Side-chain replacements in a nanobody against a Colwellia DUF3630 family protein

Target, a DUF3630 family protein from Colwellia: MSKNNPFIITKAELFDNQLLFSYQKQWFQEDIETLSTDVFSKLAEFTIIEKIQGADRENIRFSWEKRHFILNFDCYSQSCWIEGGDQQSTELIPDLVKSFELVD

Starting nanobody (the binder), numbered sequentially along the chain: QVQLQESGGGLVQAGGSLRLSCTVSGRTDDTIYSGWFRQAAGKGREFVAAMFRSTGSTYHTDSVKGRFTISKDSAKNTMYLQMNSLKPEDTAVYYCAHLRAGGRLRRPEYYANWGQGTQVTVSS

Here is the predicted structure of the unmutated complex.
Amino acid sequence: MSKNNPFIITKAELFDNQLLFSYQKQWFQEDIETLSTDVFSKLAEFTIIEKIQGADRENIRFSWEKRHFILNFDCYSQSCWIEGGDQQSTELIPDLVKSFELVD
Amino acid sequence: QVQLQESGGGLVQAGGSLRLSCTVSGRTDDTIYSGWFRQAAGKGREFVAAMFRSTGSTYHTDSVKGRFTISKDSAKNTMYLQMNSLKPEDTAVYYCAHLRAGGRLRRPEYYANWGQGTQVTVSS
């Protein structure tokens, strides 16, 4: 159940061929599972391939529309972004952004 | 404002074929998935097929896989559902719609801009 998620995406934007997310409040490493679950909930279909956890960051590789992407969290910089795993996947980032358009 | 219009329904014998059309009118459409649903009498809307607009990737429910083909003609702003080897259980009103941002592909509650529907009746 995601109804107790206190983290709201305030902006999802295309920048430097990546999809950047901004959140309304500060988040920490223990929040990443909640944040990532919310991000993936916006995709029509997806498959998580692997998760790599570091000290203050996490990288989650996933597939969407037969392409590969990496969802990244960096707690120190408060950064959250998706990048393509290769050139062909990066070309779909503009479409991926549309999954996160804020709707009233 | 986006409006969808289905056409091509009719009465057909089991084993026959029919091609449905979904024509978009109005403003440029920015959705990333378009889908076909159907509704048999007394039932809810059931997912039939969908297409990812950018690459043309297609998705079908199991009961129509291999028999139905979804395609598009971008020049005519038209999506098609080619239905082959029709069975009486395919009888339904068929609808096209656009998936809203953040929605699930196979769930009708996440779709919008529904057309009026076109009746397909398959006799045995």

All structures and binding effects described here are computed, not measured.

Trial 1. Carrying Tyr110 to Phe in CDR3, the binder is predicted to bind about as well as the starting design. The replacement removes only a hydroxyl, and neither ring makes steady contact with the target. The starting design remains the current lead.

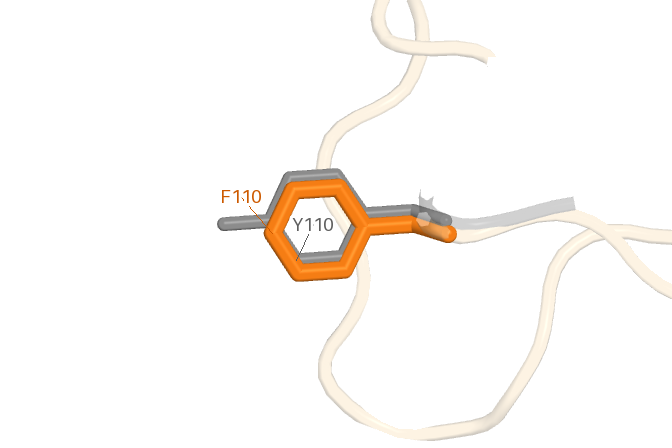
Tyr110 to Phe, with the old side chain gray and the new one orange; target residues, blue in these close-ups, are too distant to appear. These views use one predicted model apiece and draw its polar contacts as dashes; the description keeps to bonds found in a majority of the models.

Trial 2. In this model, Leu105 to Phe in CDR3 leaves the binder better at binding the target. Leucine packs against target Glu45, whereas the broader ring also covers Ala44. Binder Gly102 switches its backbone hydrogen bond from target Ser99 to Lys98, and binder Gly103 gains backbone bonds to Ala44 and Ser99, although binder Tyr33 loses contact with Ala44. The ring probably helps seat CDR3 against the target's main chain. This variant becomes the current lead.

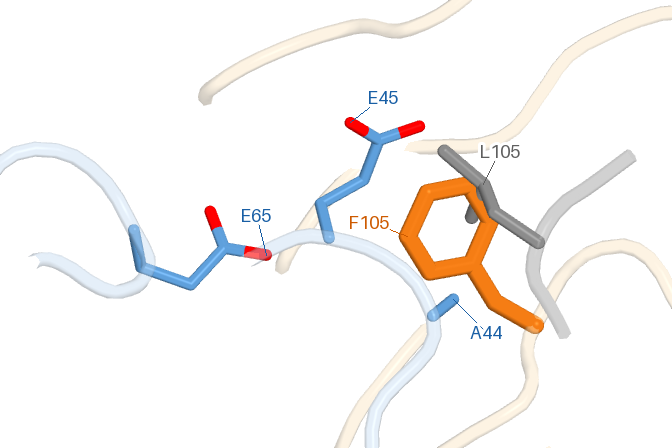
Leu105 to Phe, with target Ala44, Glu45 and Glu65.

Trial 3. In the Gly102 to Ser variant, predicted recognition of the target is poorer. Serine keeps the backbone bond to target Lys98 but adds no contact, and neighboring binder Gly103 loses its bond to target Ser99. The added side chain may shift this stretch of CDR3 without offering anything in return. Gly102 stays.

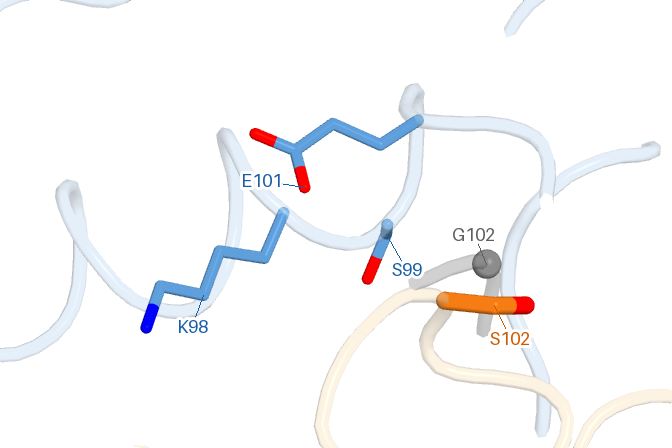
Gly102 to Ser, with target Lys98, Ser99 and Glu101.

Trial 4. Carrying Arg100 to Ile, Gly102 to Asp and Tyr110 to Phe, all in CDR3, the binder is improved in predicted binding. Asp102 extends the backbone bonding from target Lys98 alone to Ser99 and Glu101 as well. Ile100, like the arginine, only grazes target Lys98 and Glu101. Phe110 brushes target Val103, against which Tyr110 had come to pack. Binder Arg104 trades a hydrogen bond to the backbone of target Ser41 for packing against Lys42. The added backbone bonds are a plausible cause, but no replacement can be credited alone. All three enter the current lead.

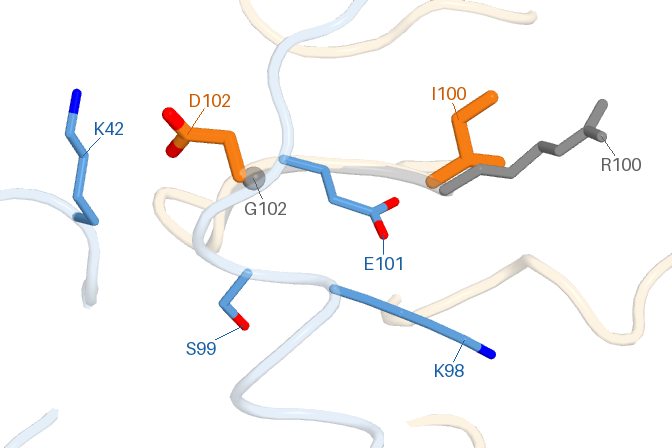
Gly102 to Asp and Arg100 to Ile, with target Lys42, Lys98, Ser99 and Glu101.

Trial 5. In this model, Thr31 to Val in CDR1 appears to strengthen binding. Swapping a hydroxyl for a methyl preserves the side chain's shape, and neither residue contacts the target steadily. Elsewhere, binder Arg106 gains packing against target Glu45. Any effect is presumably indirect, and the contacts do not show how it arises. Val31 is carried forward.

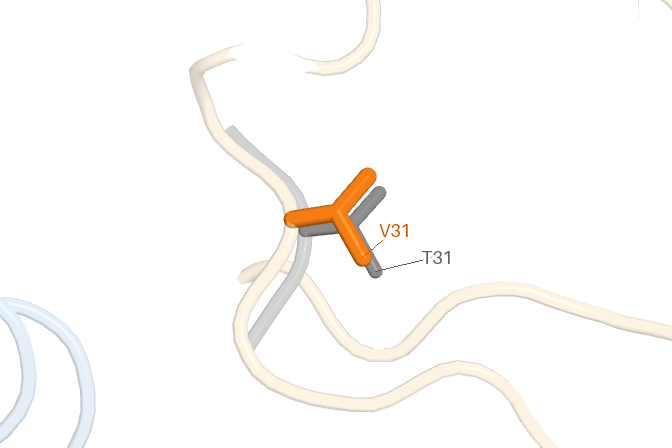
Thr31 to Val, with no target residue near enough to be drawn.

Trial 6. In the variant combining Tyr33 to Asn in CDR1 with Phe52 to His and Thr55 to Asn in CDR2, predicted recognition is far poorer. No reliable binding arrangement emerges. In the current lead, Tyr33 packs against and hydrogen-bonds to target Glu65, Phe52 lies against target Trp64, Glu65, Leu92 and Asp95, and Thr55 rests on Leu92. Smaller or more polar side chains probably cover this partly hydrophobic patch poorly, though their separate effects are unknown. The set is dropped.

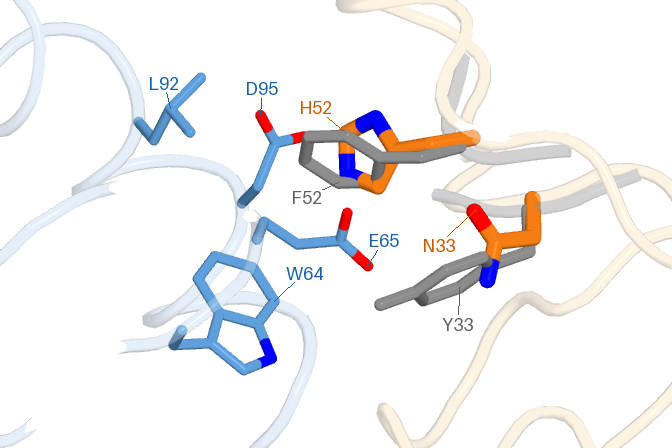
Phe52 to His and Tyr33 to Asn, laid onto the current lead's pose, with target Trp64, Glu65, Leu92 and Asp95.

Trial 7. Carrying Phe110 to Tyr, the binder is impaired in predicted binding. Phe110 now packs against target Val103, and the restored tyrosine holds no steady contact. The opposite exchange was neutral in trial 1, when neither ring engaged the target, so phenylalanine seems to help only once the surrounding loop lets it reach this nonpolar residue. Phe110 is retained.

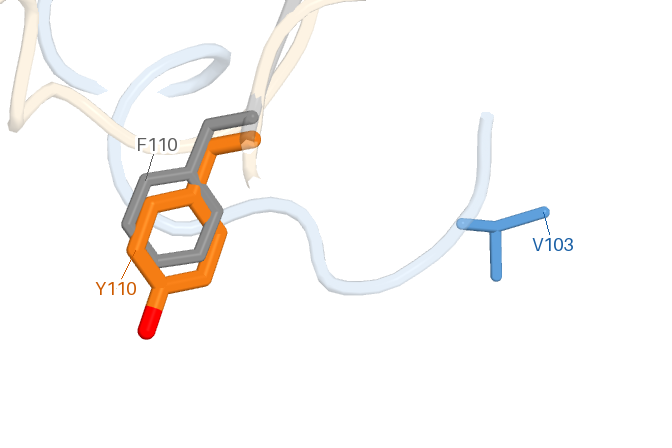
Phe110 to Tyr, with target Val103.

Trial 8. In this model, Tyr33 to Pro leaves the binder much worse at binding the target. The complex cannot be placed with confidence. Proline has neither the hydroxyl nor the reach with which tyrosine engages target Glu65, and it also constrains the CDR1 backbone. This single replacement suggests that Tyr33 is important in its own right, and the tyrosine stays.

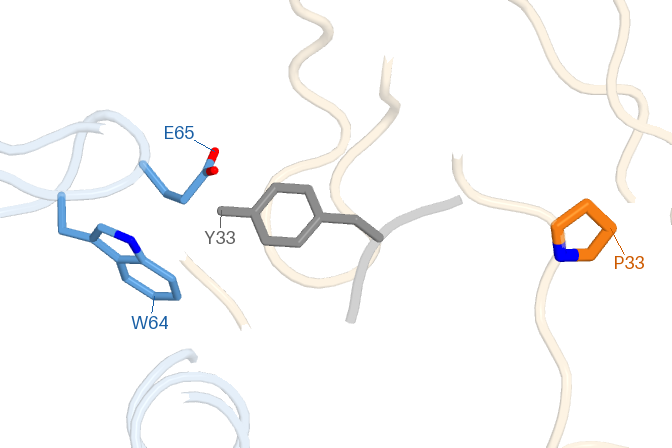
Tyr33 to Pro, laid onto the current lead's pose, with target Trp64 and Glu65.

Trial 9. In the variant with Thr55 to Glu, Asp102 to Tyr and Glu109 to Phe, computed recognition is far poorer. No dependable model of the complex results. Glu55 would put a charge where threonine meets target Leu92, and Tyr102 would put a bulky ring where the CDR3 backbone bonds to target Lys98 and Glu101. Binder Glu109 only grazes target Val103, so it has little contact to lose. The responsible change is not isolated, and none is kept.

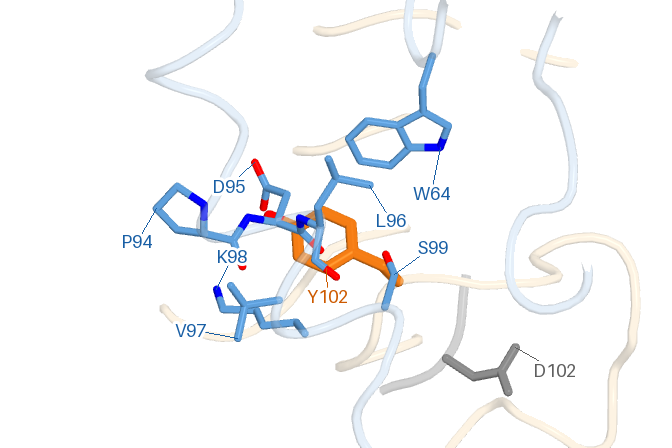
Asp102 to Tyr, laid onto the current lead's pose, with target Trp64 and the stretch from Pro94 to Ser99.

Trial 10. Carrying Ile100 to Leu, the binder is essentially unchanged in predicted binding. Both isomers make only marginal contact with target Lys98 and Glu101, which probably explains why the position of the branch matters little. The current lead keeps Ile100.

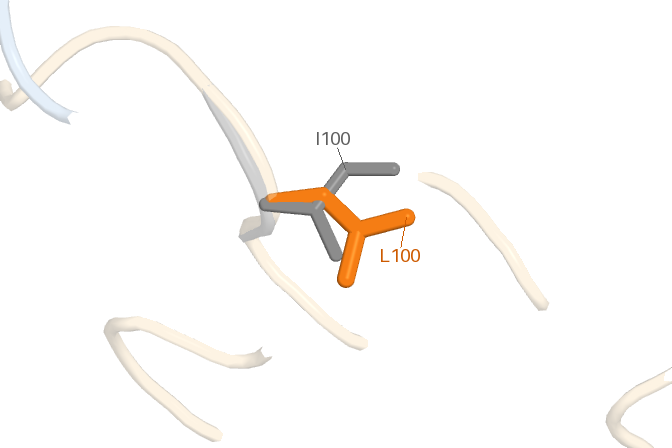
Ile100 to Leu, with no target residue within drawing range.

Trial 11. In this model, Phe52 to Tyr, Gly103 to Tyr and Arg104 to Thr together leave the binder far worse at binding. Its position on the target becomes uncertain. Gly103 in the current lead makes backbone bonds to target Lys42, Ala44 and Ser99, a close approach that likely leaves no room for a ring. Thr104 would also shorten the side chain lying against target Lys42, and Tyr52 would add a hydroxyl to the patch around target Trp64 and Leu92. Any of these may contribute, and all are discarded.

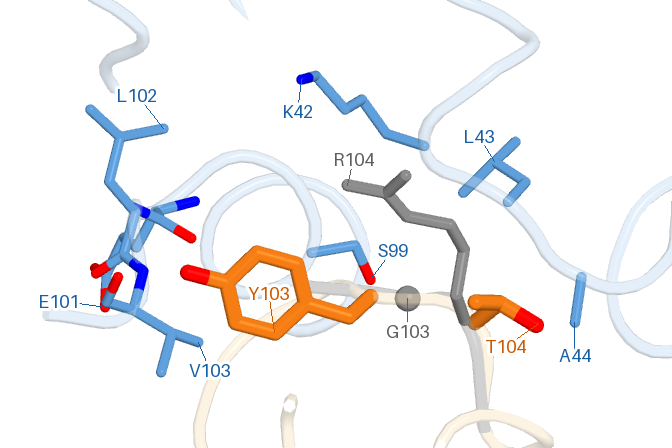
Gly103 to Tyr and Arg104 to Thr, laid onto the current lead's pose, with target residues including Lys42, Ala44 and Ser99.

Trial 12. In the Ala101 to Pro variant, predicted recognition is much poorer. Alanine packs against target Glu101, whereas proline meets target Val103. Binder Asp102 loses its backbone bonds to target Lys98 and Glu101, and binder Gly103 loses its bond to Ser99. Proline's restricted geometry probably pulls the adjoining CDR3 backbone out of alignment, at a cost the new hydrophobic contact does not repay. Ala101 stays.

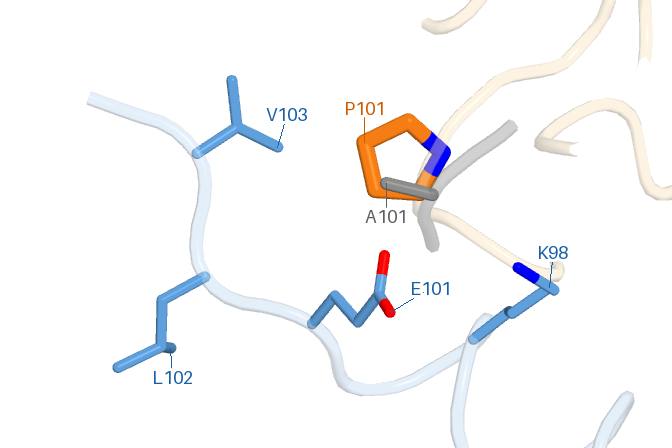
Ala101 to Pro, with target Lys98, Glu101, Leu102 and Val103.

Trial 13. Carrying Glu109 to Trp in CDR3, the binder is expected to bind less well. Despite its size, tryptophan only skims target Val103, as glutamate does. The contacts do not explain the decline, and the replacement is not adopted.

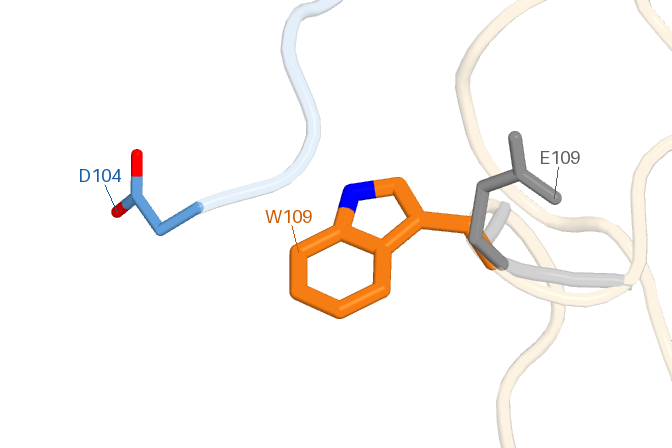
Glu109 to Trp, with target Asp104.

Trial 14. In this model, Asp29 to Tyr in CDR1 weakens binding. Asp29 hydrogen-bonds through its backbone to target Lys98, while tyrosine makes no lasting contact. Binder Arg104 also moves away from the like charge of target Lys42, with no net benefit. The small acidic residue may better hold CDR1 near the positively charged Lys98, and it is retained.

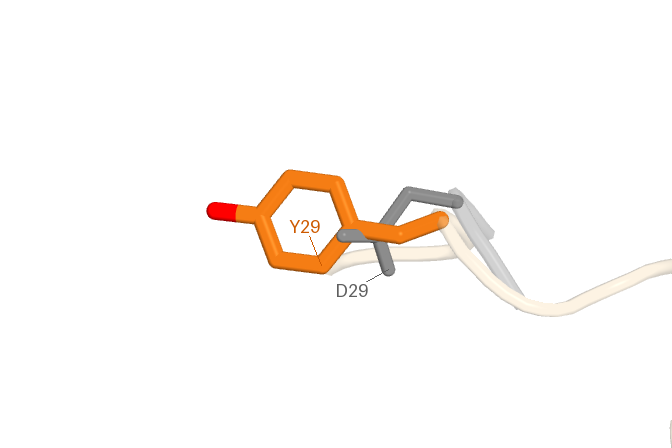
Asp29 to Tyr, with no target residue close enough to be shown.

Trial 15. In the variant with Ile32 to Leu, Ser54 to Arg and Asp102 to Gly, predicted recognition is poorer. Leu32 in CDR1 widens its packing from target Lys98 to Asp95 and Ser99. Arg54 in CDR2 replaces serine's hydrogen bond to target Asp95 with a salt bridge and packs against Leu92 and Asp95. Binder Arg106 gains a bond to the backbone of target Ala44, and binder Asp30 takes over Asp29's bond to Lys98. However, Gly102 keeps only the bond to target Lys98, losing Glu101, and binder Gly103 loses its bond to target Lys42. The CDR3 backbone losses may outweigh the gains, though the effects cannot be separated. The current lead stands.

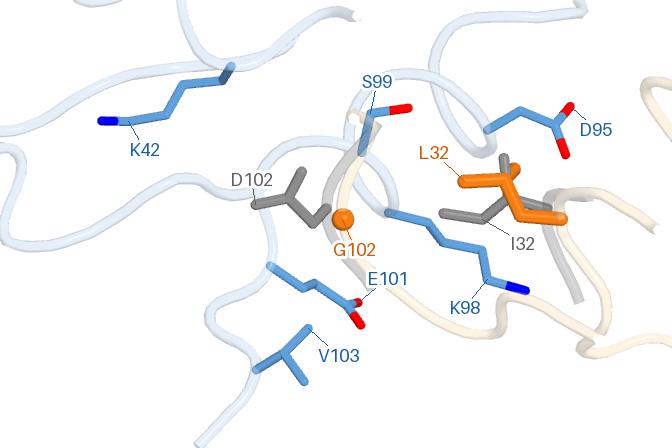
Asp102 to Gly and Ile32 to Leu, with target residues including Lys42, Asp95, Lys98, Ser99 and Glu101.

Trial 16. Carrying Arg104 to Tyr, the binder is severely impaired in predicted binding. No convincing complex is obtained. Arg104 packs against target Lys42 despite their like charges, and removing that repulsion with tyrosine does not help. A long, flexible side chain may fit along the end of this target helix where a rigid ring cannot. Arg104 stays.

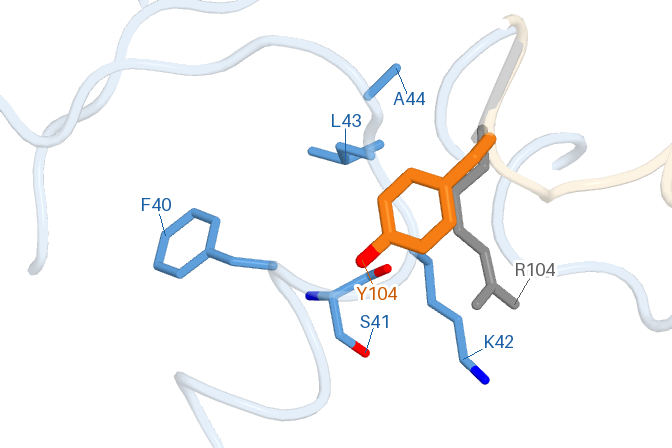
Arg104 to Tyr, laid onto the current lead's pose, with target Phe40 through Ala44.

Trial 17. In this model, Thr55 to Val, Ile100 to Met and Arg104 to His leave the binder much worse at binding. The placement is again unreliable. Valine is close in shape to the threonine that rests on target Leu92, and position 100 has little target contact. His104, another ring in place of the arginine beside target Lys42, is therefore the likeliest cause in light of trial 16, although it is not tested alone. None is carried forward.

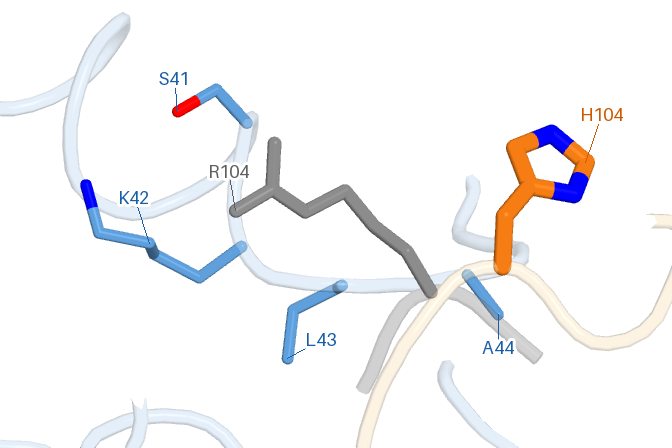
Arg104 to His, with target Ser41, Lys42, Leu43 and Ala44.

Trial 18. In the variant with Phe52 to Arg, Asp102 to Ile and Phe110 to Arg, computed recognition is far poorer. The binder finds no well-defined position. Charged side chains replace the rings that pack against target Trp64 and Leu92 at one site and Val103 at the other, while a branched residue enters the backbone-bonded stretch of CDR3. Each change could be harmful, and the set is dropped.

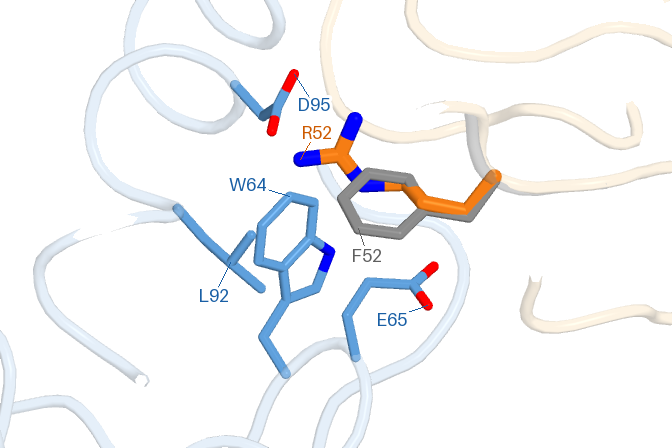
Phe52 to Arg, laid onto the current lead's pose, with target Trp64, Glu65, Leu92 and Asp95.

Trial 19. Carrying Asp102 to Thr, the binder is greatly impaired in predicted binding. Threonine hydrogen-bonds to the backbone of target Lys42 but gives up aspartate's backbone bonds to Lys98 and Glu101. Binder Gly103 loses its bond to target Ser99, as it does with Ser102, and binder Arg104 moves away from the charge of Lys42. The replacement seems to disturb the loop's main-chain fit. Asp102 is kept.

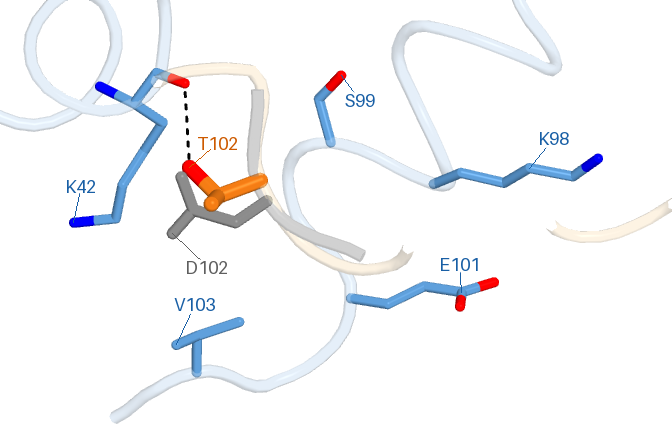
Asp102 to Thr, with target Lys42, Lys98, Ser99, Glu101 and Val103.

The best design overall is the lead established in trial 5, carrying Thr31 to Val, Arg100 to Ile, Gly102 to Asp, Leu105 to Phe and Tyr110 to Phe. It is predicted to bind far better than the starting design, with a confidently modelled interface.

Final sequence: QVQLQESGGGLVQAGGSLRLSCTVSGRTDDVIYSGWFRQAAGKGREFVAAMFRSTGSTYHTDSVKGRFTISKDSAKNTMYLQMNSLKPEDTAVYYCAHLIADGRFRRPEFYANWGQGTQVTVSS

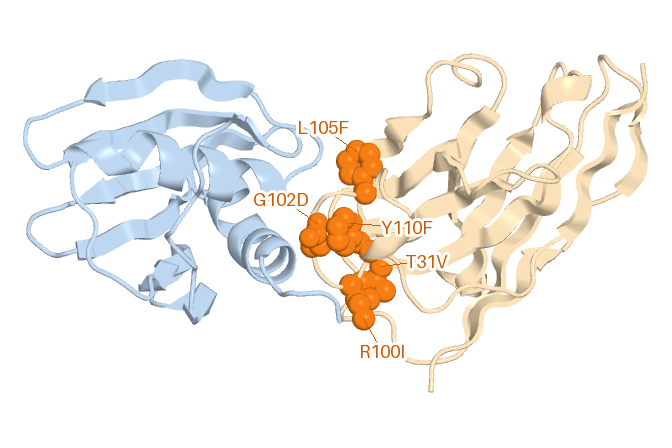
The final complex, with the target pale blue, the binder pale orange and the side chains that differ from the start shown as orange spheres.

The predictions favor a binder whose CDR3 backbone pairs closely with the target's. Ala101, Asp102 and Gly103 form this segment, with the latter two bonding to target Lys42, Ala44, Lys98, Ser99 and Glu101. Beside it, the models favor flexible Arg104 against target Lys42, aromatic Phe105 over Ala44 and Glu45, and nonpolar Phe110 on Val103, while binder Arg106 supplies a salt bridge to Glu45.

In CDR1 and CDR2, the favored design engages target Glu65 through the hydrogen-bonding rings of Tyr33 and Tyr59, and covers the patch around target Trp64 and Leu92 with Phe52 and Thr55. Binder Ser54 bonds to target Asp95, and Asp29 and Ile32 meet Lys98. The evidence for Ile32, Phe52, Ser54, Thr55 and Gly103 comes only from contacts and combined replacements, and Tyr59 and Arg106 are never varied. Valine is preferred to threonine at binder position 31, and position 100 accepts isoleucine or leucine.

The predictions argue against proline at binder positions 33 and 101, serine or threonine at 102, and bulky rings at 29, 104 and 109. They also caution against accepting new side-chain contacts at the expense of CDR3's backbone hydrogen bonds.